Client: The target is Protein spaetzle 3, from Arthropoda.

Target sequence: MTSYPSFSQSWRGRRSANETVAPRAAGRRTKRDDPIPAPPTIDKNSEHRVDSCESRMEIMTPFWAENSAKEVRVIVNTKNFPQAIRVEICTRPTTSYCSGNCLCEQKYTWYRLLAYDPDNDCKGIFIDWFLYPSCCACRCKP

Starting minibinder: MKKSKAEKLLEEQLKQAVEEGDVKAADEILEFYSKILVRKYREALKKMSPEEAQEFIDKQLEELIKLLEDLKKKQQ

Backbone model:
């Protein structure tokens, strides 16, 4: 069994409202280190910017997948222990904002997921590495 | 052969998909599980006719097949 699972399953993640403990950090602020600014917020009077490439985003809880070495793994995803991944898949090779010398290219990132090896029960549960679609980027030849 | 930890997990995930009414997920899990079993028992299956091999695999999965069939009937 070597095929990649479908990512079309729908799933809703639980929203977490509890961030209860900050590490104690105490120390003198140095003059050369200003605080990192908060991420920018979009001004409601500006037009919303659009991505240069079209994509679809899903939150998925895969049941099985191939790791980086094309080895089949059964991934832990149960009610008591979900391991959700964010998947973003390019839907078109070009757009009006990404064409000519440029193409919309699928980018991937690594996730570490708890899994079992269906071919070697002696390994027990372990963490493995999986590549999956992470974003769609407009890439151009110089 | 004993049921592996991976097989026990697949069984649990299939049962949860059935509880949620998710026929598509349950079907996909059962299909994958059957392929795992075909690989696990490949040497024994070589000694069987195609009919005997199918019956052997179906017997390993009979509880799960029944759960899925019952779910499909409820959604008719």
């Amino acid at each position: 069994m070597t095929s990649y699972p479908s990512f079309s399953q729908s799933w809703r993640g639980r929203r977490s409202a509890n961030e209860t403990v900050a590490p104690r950090a105490a120390g003198r602020r140095t003059k050369r280190d200003d605080p990192i600014p908060a991420p920018p917020t979009i001004d409601k009077n500006s037009e919303h910017r659009v991505d240069s490439c079209e994509s679809r985003m899903e939150i998925m809880t895969p049941f099985w997948a191939e790791n980086s070495a094309k080895e089949v793994r059964v991934i832990v995803n149960t009610k008591n222990f979900p391991q959700a991944i964010r998947v973003e898949i390019c839907t078109r090779p070009t757009t009006s904002y990404c064409s000519g010398n440029c193409l919309c290219e699928q980018k991937y990132t690594w996730y570490r997921l708890l899994a079992y090896d269906p071919d070697n029960d002696c390994k027990g549960i372990f963490i493995d590495w999986f590549l999956y679609p992470s974003c769609c980027a407009c890439r151009c030849k110089p | 052969m004993k049921k592996s930890k991976a097989e026990k997990l697949l069984e649990e995930q299939l049962k949860q998909a059935v509880e949620e009414g998710d026929v598509k997920a349950a079907d996909e899990i059962l299909e994958f599980y059957s392929k795992i079993l075909v690989r696990k028992y490949r040497e024994a299956l070589k000694k069987m006719s195609p009919e005997e091999a199918q019956e052997f695999i179906d017997k390993q999965l009979e509880e799960l097949i029944k759960l899925l069939e019952d779910l499909k009937k409820k959604q008719q």

Consultant: All structures and binding outcomes here are computed predictions, and none has been measured.

Client: The binder's Ile36, in helix 2, rests against target Pro118. Should I expect changing isoleucine 36 to valine to leave binding intact, or alter it?

Consultant: Leave it about intact, the predictions say. The binder shifts, but valine still reaches Pro118, so the extra methyl group seems dispensable. The starting design remains the template, the best so far, on which each mutant is built.

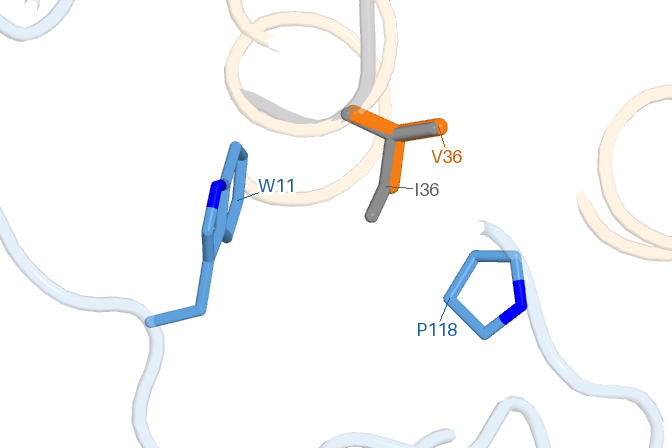
Isoleucine 36 to valine near target Trp11 and Pro118, with the old side chain gray, the new one orange and target residues blue. The close-ups each come from a single predicted structure, whose polar contacts are dashed; the text goes by what most predictions agree on, which may be fewer bonds.

Client: Gln13, in binder helix 1, touches target Phe63 and Asn77 and hydrogen-bonds to the Asn77 backbone. True or false: glutamine 13 to leucine changes binding very little.

Consultant: False; predicted binding deteriorates sharply, and no reliable bound arrangement emerges. Leucine is similar in size but has no amide, so it probably leaves the target's backbone without a hydrogen-bond partner.

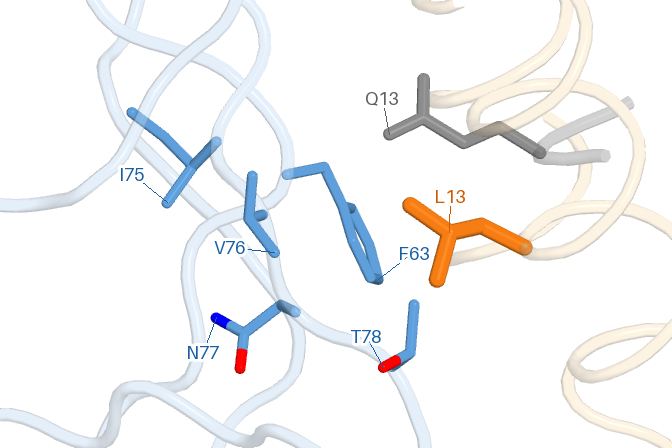
Glutamine 13 to leucine, with target Phe63, Ile75, Val76, Asn77 and Thr78.

Client: The binder's Glu20, in helix 1, only grazes target Lys79. What consequence does glutamic acid 20 to lysine have?

Consultant: Modelled binding becomes much weaker. The lysine lies near target Arg28, and the binder moves, with its Gln13 trading Asn77 for the Ile75 backbone and its Glu12 leaving Thr78. Repulsion between positive charges is a plausible cause.

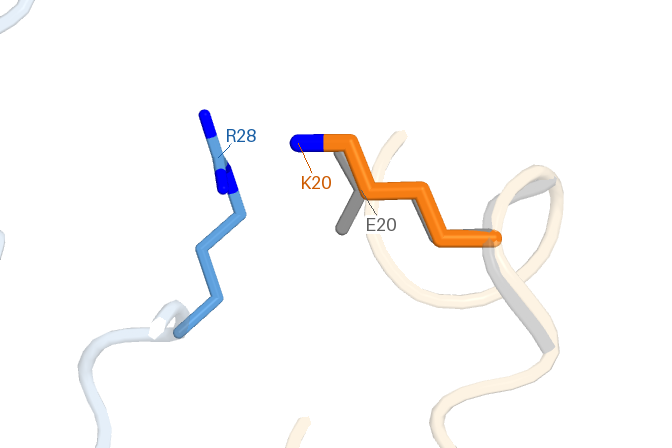
Glutamic acid 20 to lysine, with target Arg28.

Client: Phe32, in binder helix 2, nestles against target Trp64, Val72 and Val74. Would phenylalanine 32 to valine preserve binding, or alter it?

Consultant: Alter it, much for the worse, by prediction. Valine touches target Trp64 and Arg12 but misses Val72 and Val74, and the binder shifts. It appears too small to cover the hydrophobic patch that the ring spans.

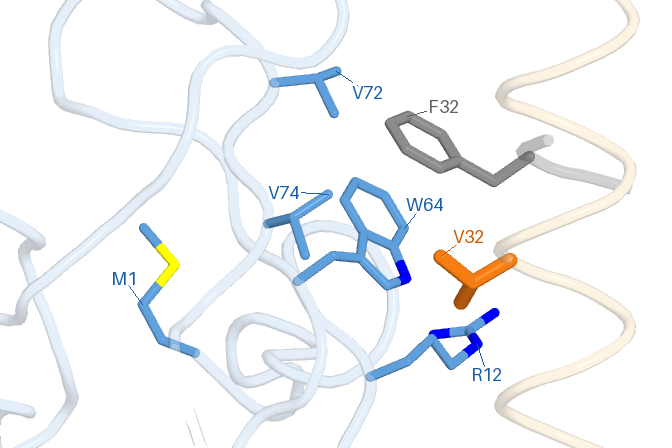
Phenylalanine 32 to valine, with target Met1, Arg12, Trp64, Val72 and Val74.

Client: Leu9, in binder helix 1, lies against target Val74, Val76 and Tyr116. True or false: leucine 9 to valine makes little difference.

Consultant: False; predicted binding improves, and this mutant becomes the template. Valine keeps Val74 and Tyr116. As the binder resettles, its Gln13 gains a hydrogen bond to the target's Ile75 backbone, although its Lys5 loses a salt bridge to Asp121. A shorter side chain may let the helix sit more comfortably on these strands.

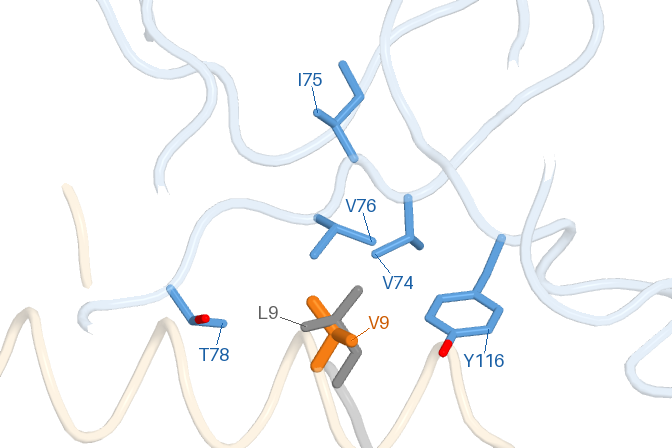
Leucine 9 to valine, with target Val74, Ile75, Val76, Thr78 and Tyr116.

Client: The binder's Phe32 still covers target Trp64, Val72 and Val74. What does phenylalanine 32 to glutamic acid do?

Consultant: Computed binding becomes far weaker, with no trustworthy placement of the binder. Removing the ring and pressing a charge against nonpolar side chains is likely to be costly.

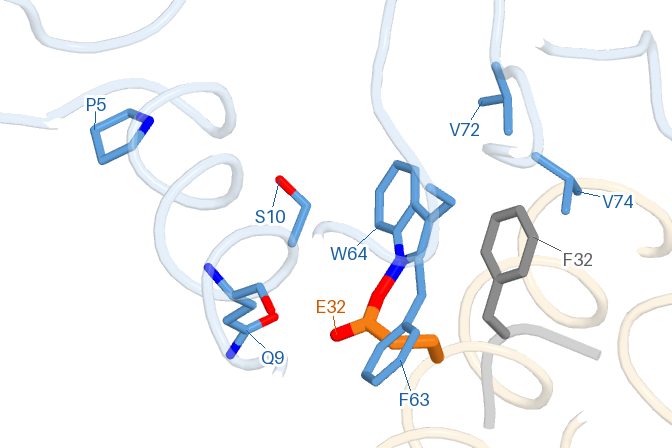
Phenylalanine 32 to glutamic acid, with target Pro5, Gln9, Ser10, Phe63, Trp64, Val72 and Val74.

Client: Glu12, in binder helix 1, leans on target Thr78. Should I expect glutamic acid 12 to methionine to leave binding intact, or alter it?

Consultant: Expect it to stay about the same, so the template stands. Methionine also leans on Thr78 despite a shift of the binder, which suggests that this contact needs no charge.

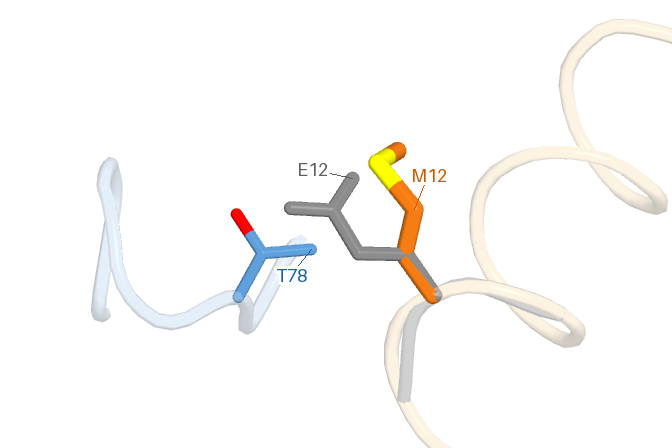
Glutamic acid 12 to methionine, with target Thr78.

Client: In the template, Lys5 of helix 1 touches target Tyr116 and shares a backbone hydrogen bond with Asp121. True or false: lysine 5 to tyrosine hardly affects binding.

Consultant: False; binding deteriorates in the model. Tyrosine keeps those contacts and also presses against Asp121, while the binder moves. A positive charge may suit the neighborhood of that aspartate even without a steady salt bridge.

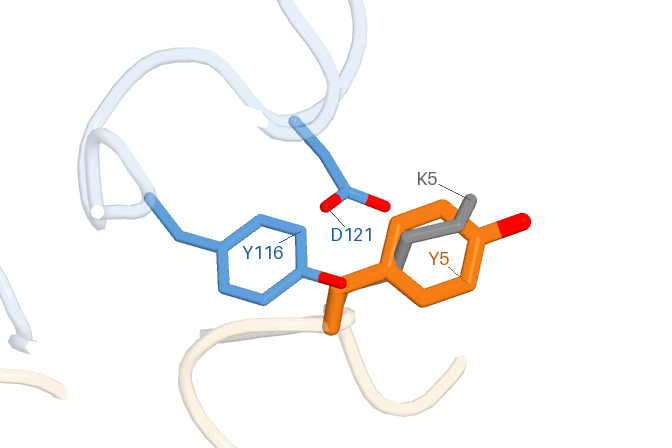
Lysine 5 to tyrosine, with target Tyr116 and Asp121.

Client: Lys3, in the binder's opening loop, has no lasting contact with the target. What follows from lysine 3 to proline?

Consultant: Predicted binding becomes weaker. Proline makes no steady contact either, so contacts don't explain this. The binder does shift, perhaps because proline restricts the backbone leading into helix 1.

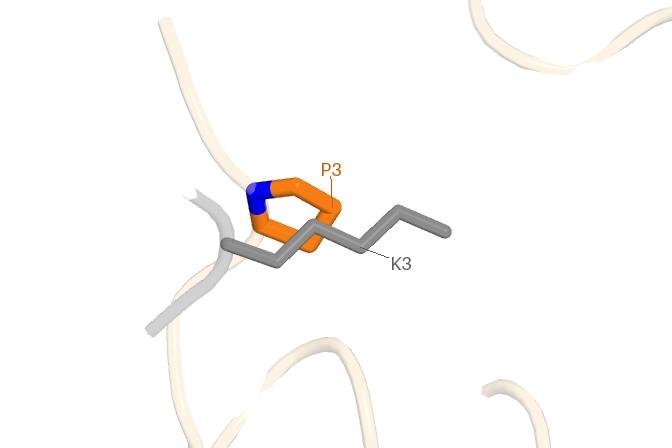
Lysine 3 to proline, with no target residue near enough to show.

Client: The binder's Gln13 now touches target Phe63 and hydrogen-bonds to the backbone of Ile75 and Asn77. Would glutamine 13 to tyrosine preserve binding, or alter it?

Consultant: It is predicted to alter it greatly, for the worse. Tyrosine keeps those interactions and adds more with Asn77, but the binder's Gln16 loses target Lys79 and its Glu12 loses Thr78. The bulky ring may lever the helix away from that loop, so a local gain can mislead.

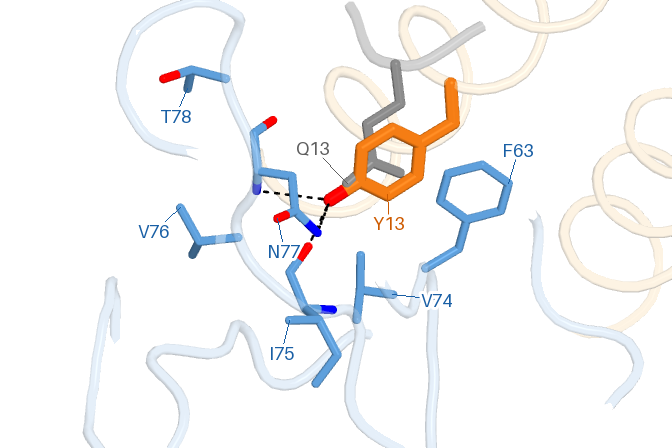
Glutamine 13 to tyrosine, with target Phe63, Val74, Ile75, Val76, Asn77 and Thr78.

Client: Ala25, in binder helix 2, touches target Phe63. True or false: alanine 25 to lysine changes binding very little.

Consultant: False; modelled binding improves, making this the new template. Lysine hydrogen-bonds to both the backbone and side chain of target Thr61. The binder resettles, with Lys5 regaining its salt bridge to Asp121, Ala6 meeting Tyr116, Val9 trading Val74 for Val76, and Gln13 leaving Phe63. The long, polar-tipped side chain seems to supply an anchor beyond alanine's reach.

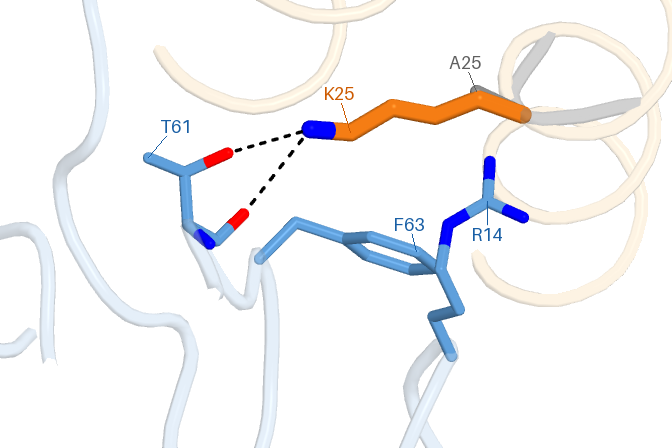
Alanine 25 to lysine, with target Arg14, Thr61 and Phe63.

Client: With the binder's Lys25 bonded to target Thr61, what consequence does lysine 25 to tryptophan have?

Consultant: Binding is expected to become much weaker. Tryptophan lies against target Gly13, Arg14 and Phe63 but makes no hydrogen bond to Thr61, and the binder's Gln13 loses the Ile75 backbone. Added bulk apparently cannot replace those polar links.

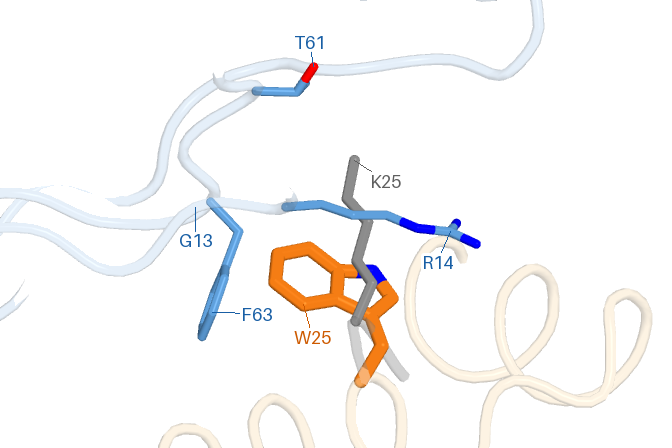
Lysine 25 to tryptophan, with target Gly13, Arg14, Thr61 and Phe63.

Client: Glu28, in binder helix 2, now rests on target Phe63. Should I expect glutamic acid 28 to serine to leave binding intact, or alter it?

Consultant: Alter it, for the worse, according to the predictions. Serine still touches Phe63, but the binder shifts, its Gln13 losing the Asn77 backbone, its Val9 losing Val76 and its Gln16 losing Thr78. Glutamate may help maintain an orientation that suits helix 1.

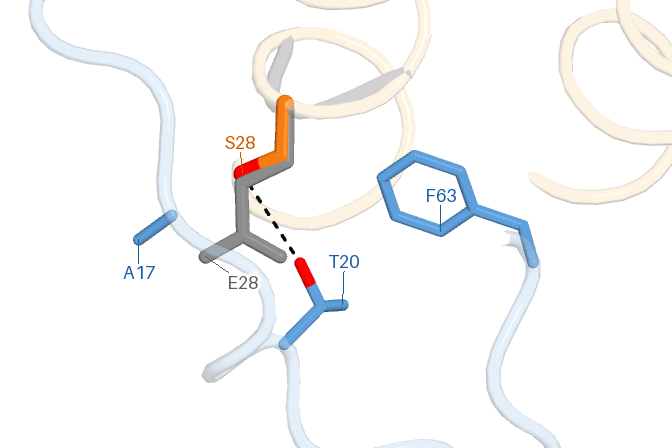
Glutamic acid 28 to serine, with target Ala17, Thr20 and Phe63.

Client: The binder's Ile36 still sits on target Pro118. True or false: on the present template, isoleucine 36 to valine makes little difference.

Consultant: True, as modelled, and the template keeps isoleucine. Valine again holds Pro118. Nearby binder residues pick up contacts with target Tyr4, Pro5 and Phe7, to no evident benefit.

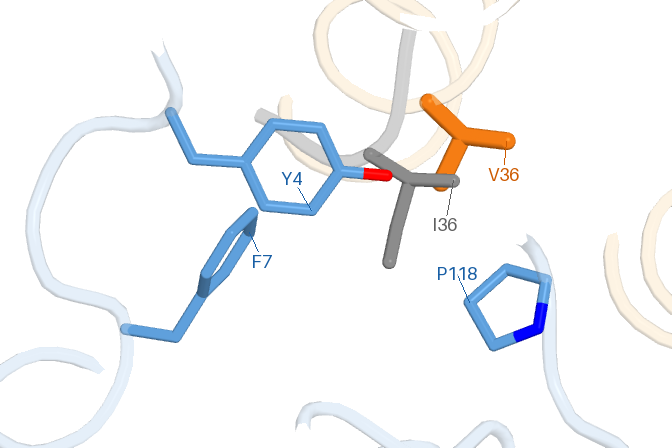
Isoleucine 36 to valine, with target Tyr4, Phe7 and Pro118.

Client: The binder's Phe32 now contacts target Phe63 as well as Trp64, Val72 and Val74. What does phenylalanine 32 to isoleucine do?

Consultant: Predicted binding becomes far weaker, and no dependable complex emerges. Alongside the valine and glutamate results, this suggests that hydrophobicity alone is insufficient and that the patch needs the reach and flat face of the ring.

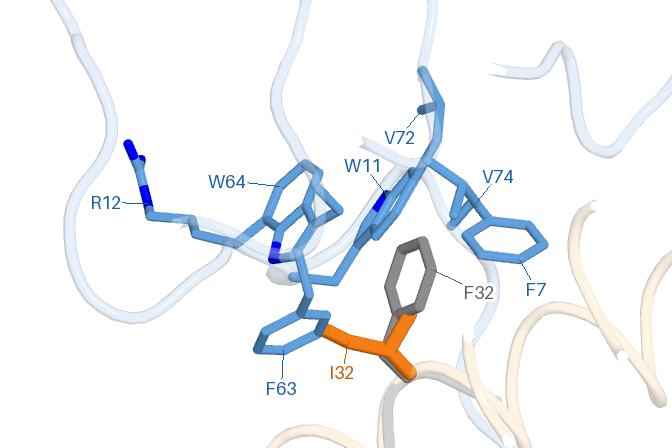
Phenylalanine 32 to isoleucine, with target Phe7, Trp11, Arg12, Phe63, Trp64, Val72 and Val74.

Client: The binder's Lys5 touches target Tyr116 and has both a backbone hydrogen bond and a salt bridge with Asp121. Would lysine 5 to leucine preserve binding, or alter it?

Consultant: Alter it, with a large computed loss. Leucine retains Tyr116 and the backbone bond, but the salt bridge goes and the binder moves. As with tyrosine, the missing positive charge is the likely problem.

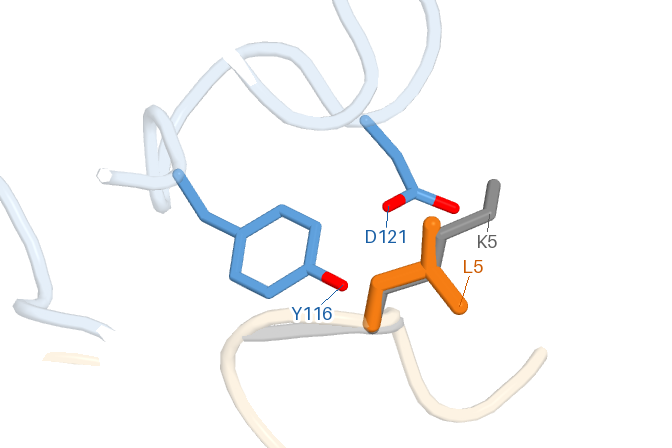
Lysine 5 to leucine, with target Tyr116 and Asp121.

Client: Ile57, in binder helix 3, makes no regular contact with the target. True or false: isoleucine 57 to methionine hardly affects binding.

Consultant: False; predicted binding deteriorates. Methionine has no steady contact either, yet the binder's Lys25 loses its bond to the target's Thr61 backbone. The effect is presumably indirect, perhaps through packing between the binder's helices.

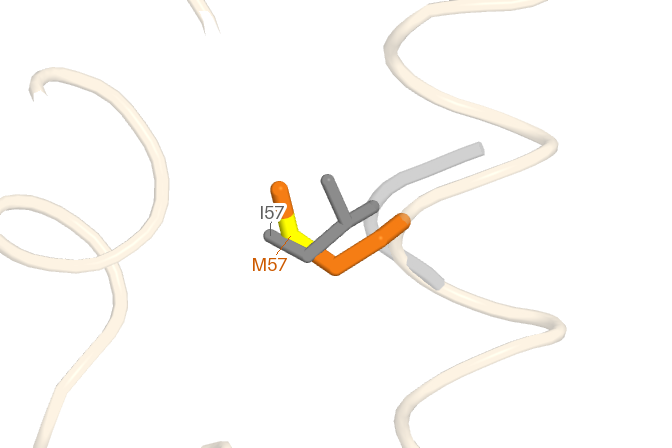
Isoleucine 57 to methionine, with no target residue within range to draw.

Client: The template's Glu28 rests on target Phe63. What consequence does glutamic acid 28 to methionine have?

Consultant: Modelled binding becomes weaker. Methionine touches Phe63 and target Arg14, but helix 1 loses the same contacts as it does with serine. Since a short and a long neutral side chain both fall behind, the negative charge may matter, although the template shows no salt bridge there.

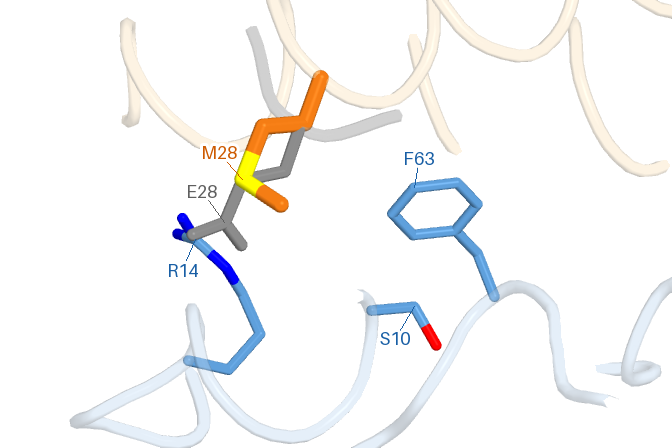
Glutamic acid 28 to methionine, with target Ser10, Arg14 and Phe63.

Client: The binder's Ile36 lies against target Pro118. Should I expect isoleucine 36 to tyrosine to leave binding intact, or alter it?

Consultant: Expect a large change for the worse. Tyrosine stays on Pro118 and adds a hydrogen bond to its backbone, while the binder's Val9 loses target Val76. Those contacts hardly explain the size of the drop, though the ring may be too bulky where isoleucine and valine fit.

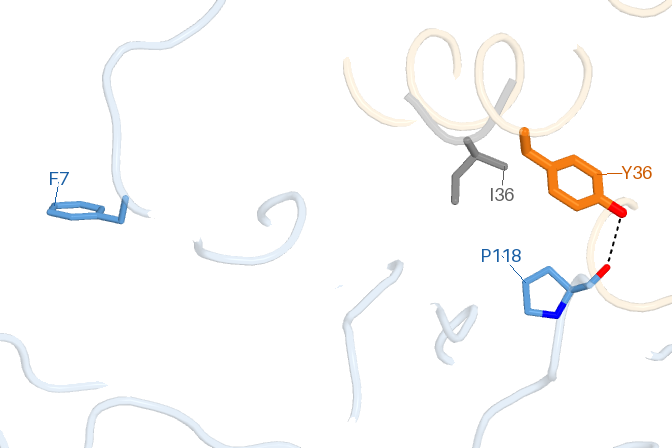
Isoleucine 36 to tyrosine, with target Phe7 and Pro118.

Client: Which design is best overall?

Consultant: The template carrying leucine 9 to valine and alanine 25 to lysine. It is predicted to bind far better than the start, with a confidently modelled interface.

Final sequence: MKKSKAEKVLEEQLKQAVEEGDVKKADEILEFYSKILVRKYREALKKMSPEEAQEFIDKQLEELIKLLEDLKKKQQ

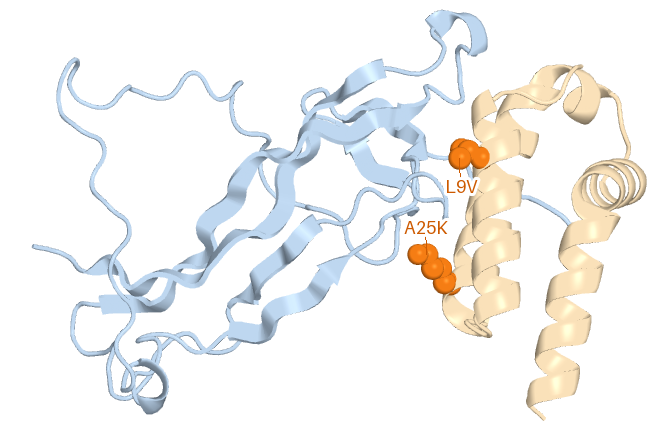
The final complex, with the target pale blue, the binder pale orange and the side chains that differ from the start as orange spheres.

Client: What does this target want from a binder?

Consultant: On binder helix 2, the predictions favor phenylalanine at 32 over the target's Phe63, Trp64, Val72 and Val74, lysine at 25 reaching Thr61, glutamate at 28 beside Phe63, and isoleucine or valine at 36 on Pro118. On helix 1, they favor lysine at 5 beside target Asp121, a compact valine at 9 against Val76 and Tyr116, and glutamine at 13 bonding to the backbone of Ile75 and Asn77. Position 12 accepts glutamate or methionine.

The binder's Gln16 and Glu19 also engage target Lys79, and its Arg39 pairs with Asp119, though no mutant tests them directly.

The predictions argue against removing the ring at binder position 32, placing large aromatics at 13, 25 or 36, losing the amide at 13 or the charges at 5 and 28, and putting lysine at 20. Even away from the interface, they disfavor proline at 3 and methionine at 57.